Designing a nanobody against a DUF5666 domain-containing protein

The binder covers a patch of beta strands and neighboring loops on a DUF5666 domain-containing protein. The surface is rich in lysines, with small and hydrophobic residues lying among them. Every structure and binding outcome here is predicted by computer, and none is measured.

Target sequence: MTRHLLCLALLFGATASVQEQAQAVTTTQASIPGKGKYMGVIAKIDATKGVLGMKTKSGKPLMVKATAKTKVIIAGKPAKFSDLAVGDKIVVKGKLDKKKKVVIAALIASK

Starting nanobody: EVQLVESGGGLVQAGGSLRLSCVASGIIISKAFMAWYRQPPGNERDWVATIFGSAIDYADSVKGRFTVSRDNAKNTLYLQMNSLEPEDTATYYCWDGPNDIWGQGTLVTVSS

Here is the predicted structure of the unmutated complex.
Amino acid sequence: MTRHLLCLALLFGATASVQEQAQAVTTTQASIPGKGKYMGVIAKIDATKGVLGMKTKSGKPLMVKATAKTKVIIAGKPAKFSDLAVGDKIVVKGKLDKKKKVVIAALIASK
Amino acid sequence: EVQLVESGGGLVQAGGSLRLSCVASGIIISKAFMAWYRQPPGNERDWVATIFGSAIDYADSVKGRFTVSRDNAKNTLYLQMNSLEPEDTATYYCWDGPNDIWGQGTLVTVSS
């Protein structure tokens, strides 16, 4: 009983840490550099290399690289990277490698 | 085996022009995801331009001065650099994105 009350008092300090972590998590999510959502139409695909190029709404080319961890979803169902085709409208969630100007995809979704 | 060889670098006065070439083997340029990068002395590589298909994009610092083109018969990618500034001094590299292959680079020095 007393030990649990002391744990609750430490949790008050941990509550302040939770507020800091919640703020940090919120700040981190809001400020995660290069992580984002990218939309466009597939203009070129190399399924062997796991690489596609898409044309964004502004017409810019954006290279997207899939990894073993990348999830591909087509029409709400799990799919393979090789099921993607030129002309597909896609949404990519992933991290931008600014040095190579490549999005490392966590998710590639098509309707 | 993919190989990329850049050439055309040299010393040029500010306001001048150079055309860089990247001759490719082991890939077909008309189908390739290619880019130009540059590495200023003592700095990291910076992206310059990307081309694949009919889509081209440039870094803001070079828009209107640099033009990417290719000659499919020669399997060669070009970077036409006009209105050169001292800040354009760098080693320029072409890059084959899918294979992650770089050329050896070609040095451009722009004197004021």

Residues are numbered sequentially along each chain, not by an antibody scheme. The nanobody meets the target with its three variable loops, CDR1, CDR2 and CDR3, and with part of its framework. Each trial makes one edit to the current lead, the best design so far, which at first is the starting nanobody.

The first trial is Asp57Asn, in CDR2, where the aspartate rests against target Lys60 and Pro61. Bottom line on Asp57Asn: poorer predicted binding. The variant has no reliable modelled pose, so its contacts cannot be read. Asparagine is similar in size but neutral, which suggests that negative charge is useful beside this lysine.

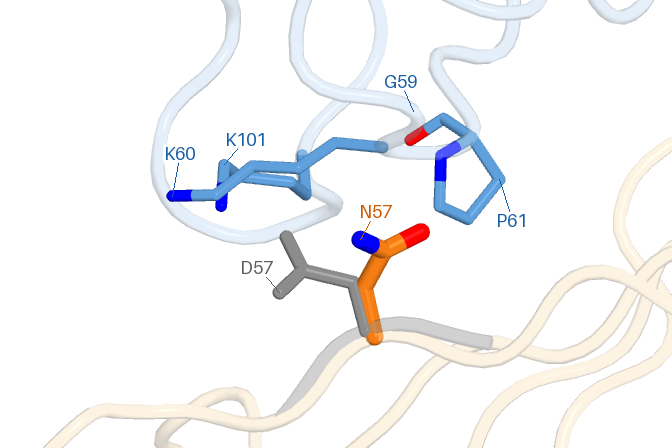
Asp57Asn laid onto the earlier pose near target Lys60 and Pro61, with the old side chain gray, the new one orange and target residues blue. Dashes in these pictures mark polar contacts in a single prediction; the discussion ignores those that don't recur across predictions.

Phe52Leu changes a CDR2 ring that lies on target Ala43, Lys44, Gly53 and Pro61. The prediction flags a possible affinity gain, and the variant becomes the current lead. Leucine touches the same residues, so the contacts alone do not explain the improvement. A smaller hydrophobic side chain may simply settle more comfortably against the strands.

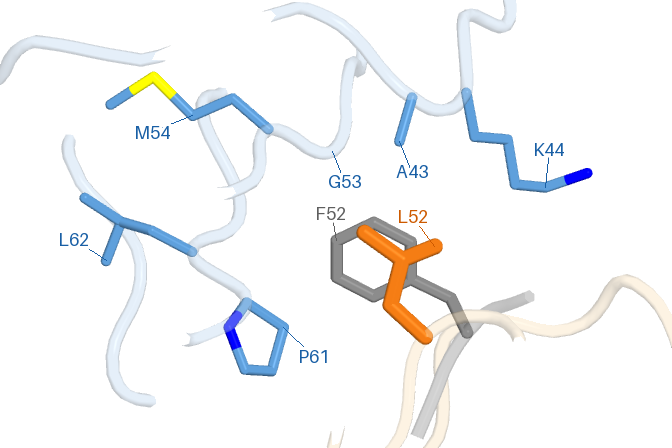
Phe52Leu with target Ala43, Lys44, Gly53 and Pro61.

Phe33Met is in CDR1, where the phenylalanine contacts target Gly53, Pro61, Leu62 and Met63. With Phe33Met, the binder is predicted to hold the target more firmly, and this edit is carried forward too. Methionine keeps Met63 and otherwise shifts to target Lys44, Val51 and Leu52. Binder Pro98 picks up target Asp46 and Lys49, while binder Lys31 loses its backbone hydrogen bond to target Lys44. A flexible hydrophobic chain probably follows this surface better than a rigid ring.

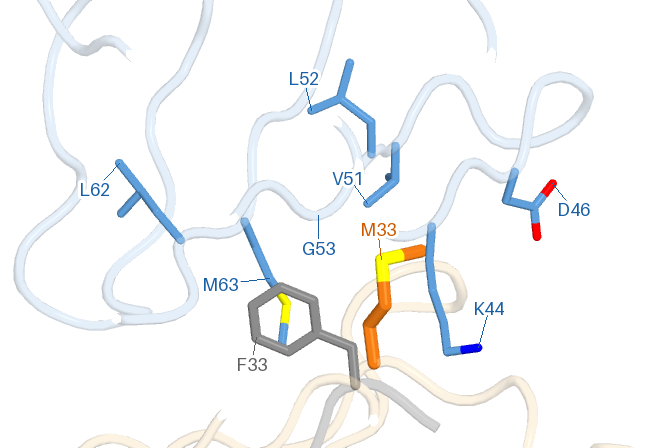
Phe33Met with target Lys44, Val51, Leu52 and Met63.

Next door, Ala32Asp replaces an alanine that only grazes target Lys44. The edit yields a binder expected to grip less firmly than the current lead. Aspartate also just grazes the lysine and forms no salt bridge. Binder Lys31 regains its hydrogen bond, but binder Pro98 leaves target Val51 and binder Trp102 leaves target Lys100. An unpaired charge may disturb how the loop sits.

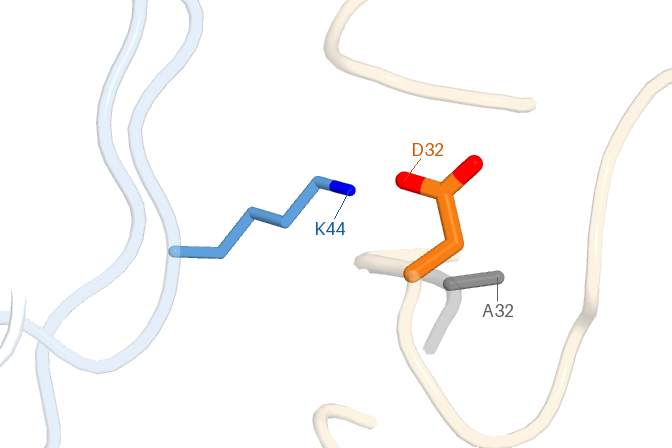
Ala32Asp near target Lys44, with the old binder laid onto the new pose.

Ser54Asn alters a CDR2 serine in faint contact with target Lys55. I'd call Ser54Asn neutral for predicted binding, and the current lead stays. Asparagine finds no lasting partner, so the position seems peripheral. The contact between binder Trp102 and target Lys100 disappears here as well, a hint that losing it need not be costly.

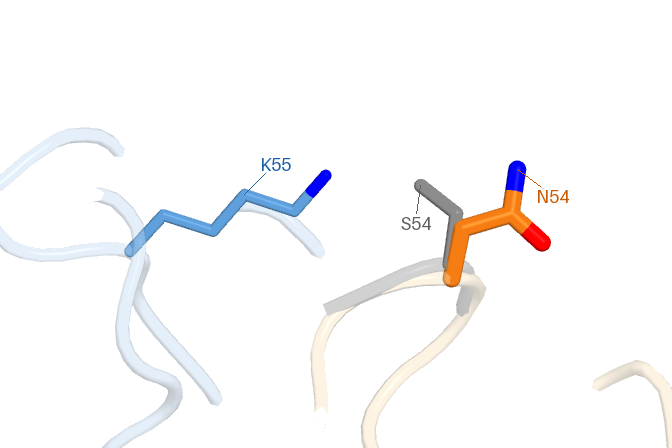
Ser54Asn near target Lys55.

Asp100Asn changes the CDR3 aspartate that forms a salt bridge with target Lys100. The Asp100Asn mutant should bind less avidly than the current lead, according to the prediction. Asparagine only brushes the lysine. Because the edit preserves shape while removing charge, the lost ion pair is the likely cause.

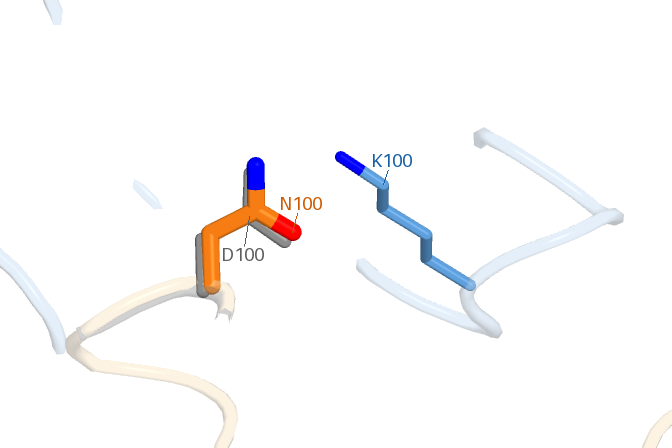
Asp100Asn with target Lys100.

Thr50Ala shortens a CDR2 side chain that sits against target Pro61. The bottom line is weaker computed binding. Alanine hardly reaches the proline, and binder Pro98 and Trp102 lose target Val51 and Lys100, respectively. A new salt bridge from binder Asp57 to target Lys101 does not make up the difference. Threonine's extra bulk probably fills space that alanine leaves empty.

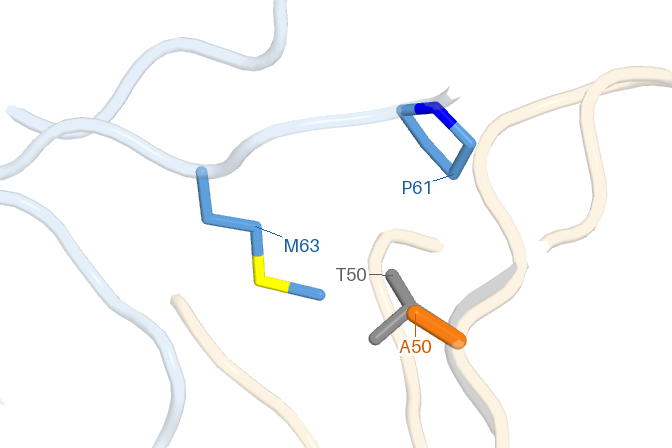
Thr50Ala with target Pro61 and Met63.

Met33Tyr puts a ring where the methionine touches target Lys44, Val51, Leu52 and Met63. The prediction flags a possible affinity loss. Tyrosine lies on target Gly53, Leu62 and Met63 and hydrogen bonds to the Met63 backbone. Binder Lys31 and Tyr37 gain hydrogen bonds too, but binder Pro98 loses target Asp46 and Lys49. The arrangement resembles the one with phenylalanine, suggesting that a ring fits less well here even when it brings hydrogen bonds.

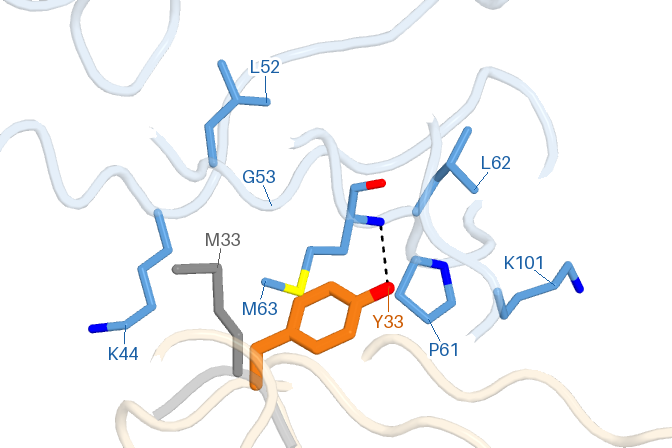
Met33Tyr with target Gly53, Leu62 and Met63.

Pro98Tyr enlarges a CDR3 residue that contacts target Asp46, Lys49 and Val51. With Pro98Tyr, the binder is predicted to hold the target much less firmly. Tyrosine touches only target Lys44 and Val51, while binder Met33 loses Val51 and binder Trp102 loses target Lys100. The side chain seems to seat poorly, though this trial alone cannot separate the effects of the ring, its hydroxyl and the removal of proline.

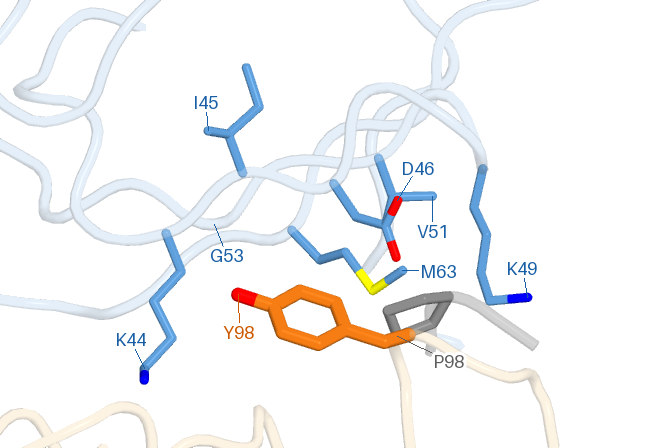
Pro98Tyr with target Lys44, Asp46, Lys49 and Val51.

Trp95Tyr swaps one aromatic for another in CDR3, where tryptophan lies against target Met63, Lys100 and Val102. This yields a binder with a weaker predicted grip than the current lead. Tyrosine makes no consistent contact. Binder Pro98 also loses target Lys49 and Val51, and binder Asn99 loses its hydrogen bond to Lys49. The larger double ring probably both reaches the target and braces the rest of the loop.

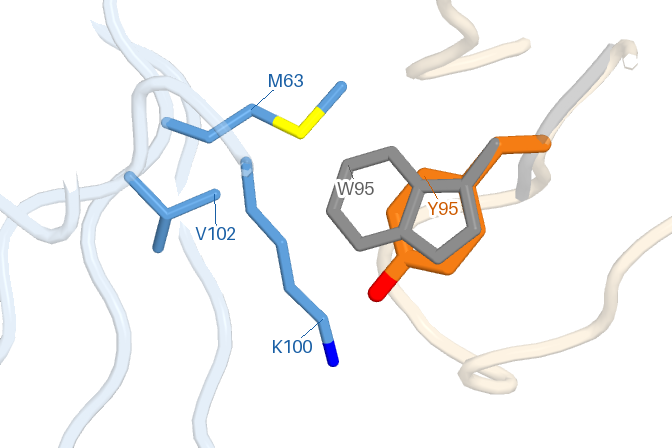
Trp95Tyr with target Met63, Lys100 and Val102.

Asp57Ser returns to the aspartate resting on target Lys60 and Pro61. I'd call Asp57Ser a loser for predicted binding. Serine still touches both residues, although binder Trp102 slips off target Lys100. Serine and asparagine differ in size but both lack the negative charge, which strengthens the inference that charge is what this position supplies.

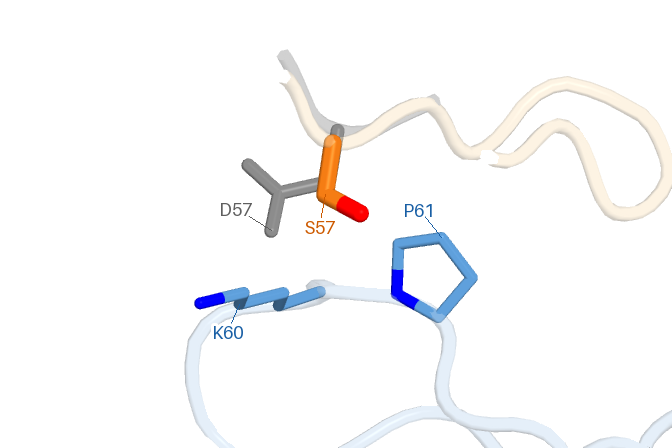
Asp57Ser with target Lys60 and Pro61.

Met33Val places a short, branched side chain where methionine spans target Lys44, Val51, Leu52 and Met63. The Met33Val mutant is expected to bind far less avidly than the current lead. No trustworthy pose emerges. Valine is hydrophobic, so the likely shortcoming is its reach, or the stiffness of branching so close to the backbone.

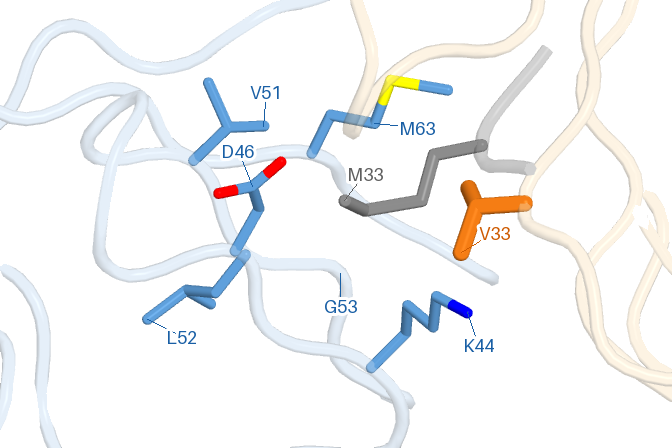
Met33Val with target Lys44, Val51, Leu52 and Met63.

Gly53Asp adds a side chain to a binder CDR2 glycine that lightly touches target Lys44. Bottom line on Gly53Asp: predicted binding is essentially unaffected, and the edit is not kept. The aspartate does form a salt bridge with target Lys55. An ion pair at an exposed edge may earn little more than it costs to take both charges away from water.

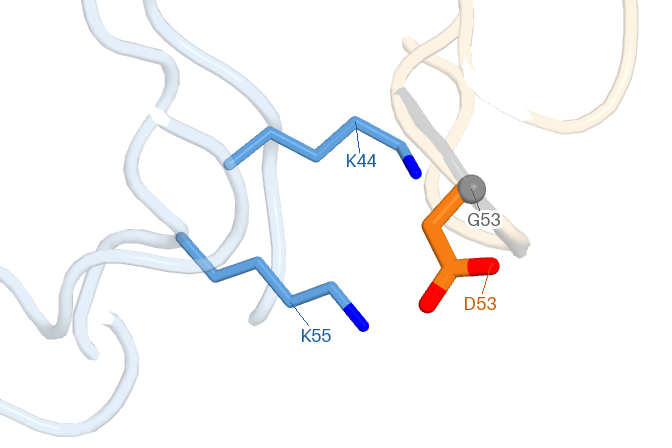
Binder Gly53Asp with target Lys44 and Lys55.

Asp100Ser shortens and neutralizes the CDR3 residue paired with target Lys100. The prediction flags a possible drop in affinity. Serine keeps no stable contact with the target. As with asparagine, a polar but uncharged group appears to be a poor substitute for the salt bridge.

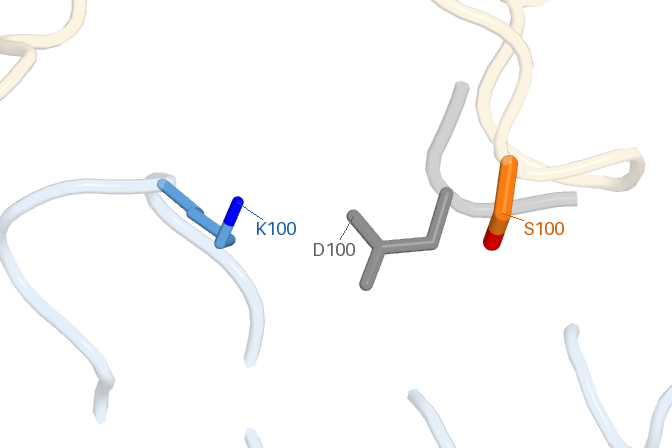
Asp100Ser near target Lys100.

Lys31Gln removes a positive charge from CDR1, at a residue that only skims target Lys44 in the current lead. With Lys31Gln, the modelled binder holds the target about as firmly, so the lysine stays. Glutamine makes the same faint contact. Removing a lysine might be expected to help against so positive a surface, but this side chain is probably too loosely engaged to matter.

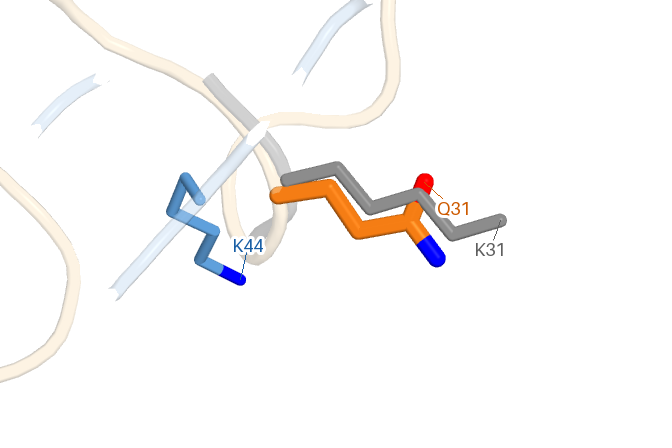
Lys31Gln near target Lys44.

Gly53Asn revisits the binder glycine at the fringe of target Lys44. It yields a binder predicted to grip about as firmly as the current lead, and it is set aside. Asparagine lies against Lys44 and hydrogen bonds both to it and to the backbone of target Ala43. As with aspartate, the new polar contacts may only replace those otherwise made with water.

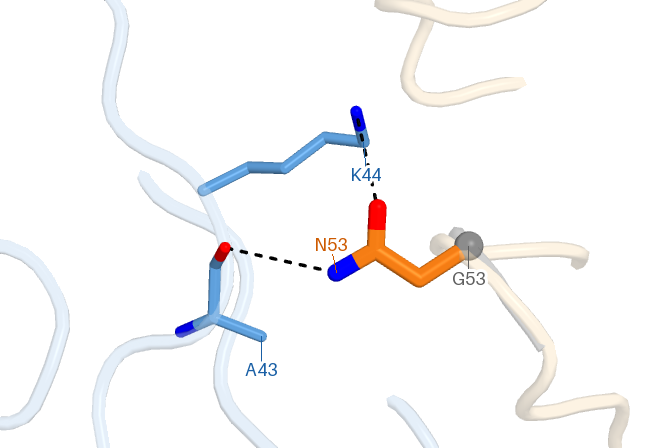
Binder Gly53Asn with target Ala43 and Lys44, with the old binder laid onto the new pose.

Ala55Gly removes a CDR2 methyl group that sits against target Lys55 and Pro61. I'd call Ala55Gly a setback for predicted binding. Glycine only grazes those residues and target Gly59. Binder Ser54 gains a hydrogen bond to Lys55, but binder Leu52 loses target Ala43, Lys44 and Met54. The missing methyl and a more flexible backbone probably loosen the whole loop.

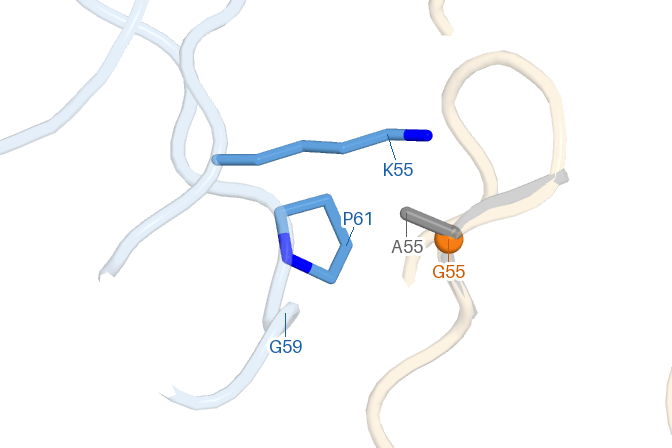
Ala55Gly with target Lys55, Gly59 and Pro61.

Met33Glu brings a negative charge to the position that contacts target Lys44, Val51, Leu52 and Met63. By prediction, the Met33Glu mutant should bind far less avidly than the current lead. Its pose is too uncertain to interpret. Glutamate is nearly as long as methionine, but burying a carboxylate among hydrophobic residues is likely to be costly, even with a lysine nearby.

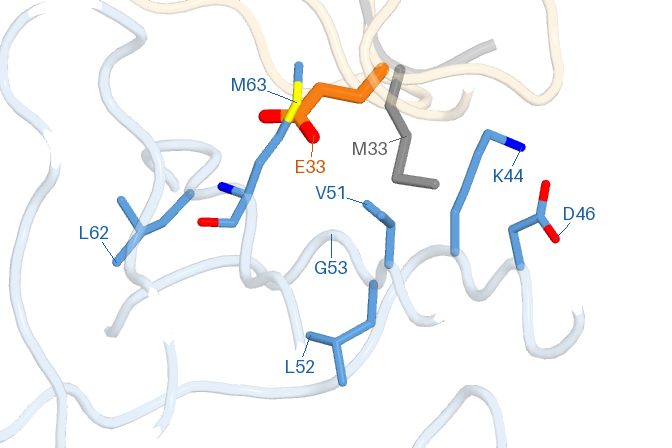
Met33Glu laid onto the earlier pose, with target Lys44, Val51, Leu52 and Met63.

Pro98Phe replaces the CDR3 proline that touches target Asp46, Lys49 and Val51. Bottom line on Pro98Phe: greatly improved predicted binding, and the variant becomes the current lead. The ring spreads across target Lys44, Ile45, Asp46, Val51, Leu52, Gly53 and Met63. Binder Met33 gives up target Lys44, Val51 and Leu52 and moves onto target Gly53, Pro61 and Leu62. Target Gly53 has no side chain, which plausibly leaves room for a flat ring. Tyrosine differs only by a hydroxyl, so its opposite outcome suggests that this snug site cannot accommodate the added polar tip.

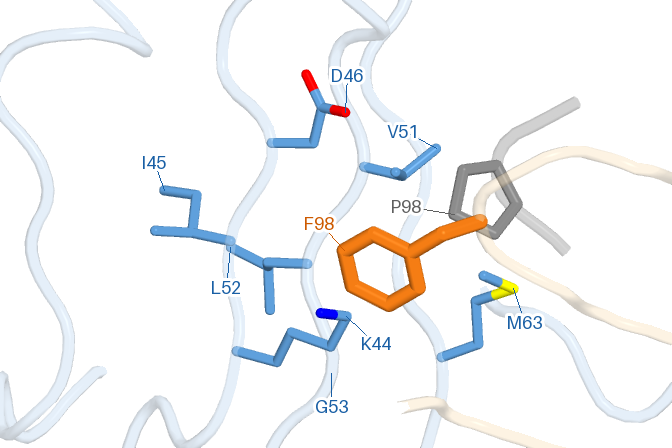
Pro98Phe with target Lys44, Ile45, Asp46, Val51, Leu52, Gly53 and Met63.

The best design overall is Phe33Met+Phe52Leu+Pro98Phe. It is predicted to bind far better than the starting nanobody, and its interface is modelled with confidence.

Final nanobody: EVQLVESGGGLVQAGGSLRLSCVASGIIISKAMMAWYRQPPGNERDWVATILGSAIDYADSVKGRFTVSRDNAKNTLYLQMNSLEPEDTATYYCWDGFNDIWGQGTLVTVSS

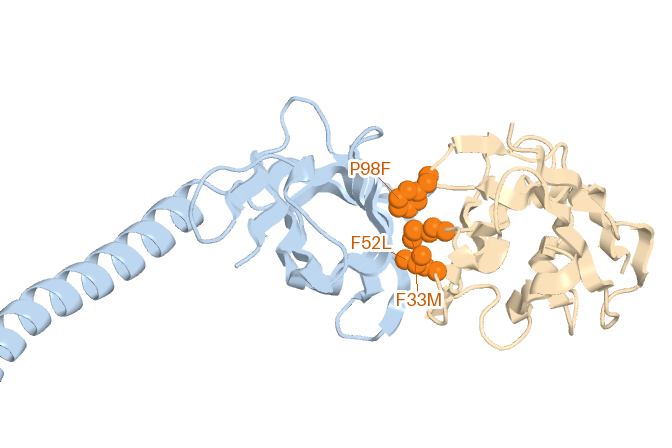
The whole final complex, with the target pale blue, the binder pale orange and the side chains that differ from the start shown as orange spheres.

The predictions favor a binder that covers the strand surface around target Val51, Gly53, Pro61 and Met63 with well-fitted hydrophobic side chains. On the binder, that means phenylalanine at 98, a long, flexible methionine at 33, leucine at 52, and tryptophan at 95 to reach target Met63 and Val102. Binder Thr50 and Ala55 add close packing against target Pro61.

Around that core, the predictions favor acids at particular lysines. Binder Asp57 pairs with target Lys60 and Lys101 in the final model. Binder Asp100 is preferred over neutral replacements in the earlier lead, although its salt bridge to target Lys100 is not among the final contacts. The framework also meets the target's lysine loop through binder Tyr37, Asp46 and Trp47, which no trial tests.

The predictions argue against tyrosine at binder position 98, a ring, valine or glutamate at 33, aspartate at 32, neutralizing Asp57 or Asp100, and shrinking Thr50, Ala55 or Trp95. The polar edits tried at binder positions 31, 53 and 54 make little predicted difference, even when they add a hydrogen bond or salt bridge. On this target, the computed gains come from improving the fit of the hydrophobic center.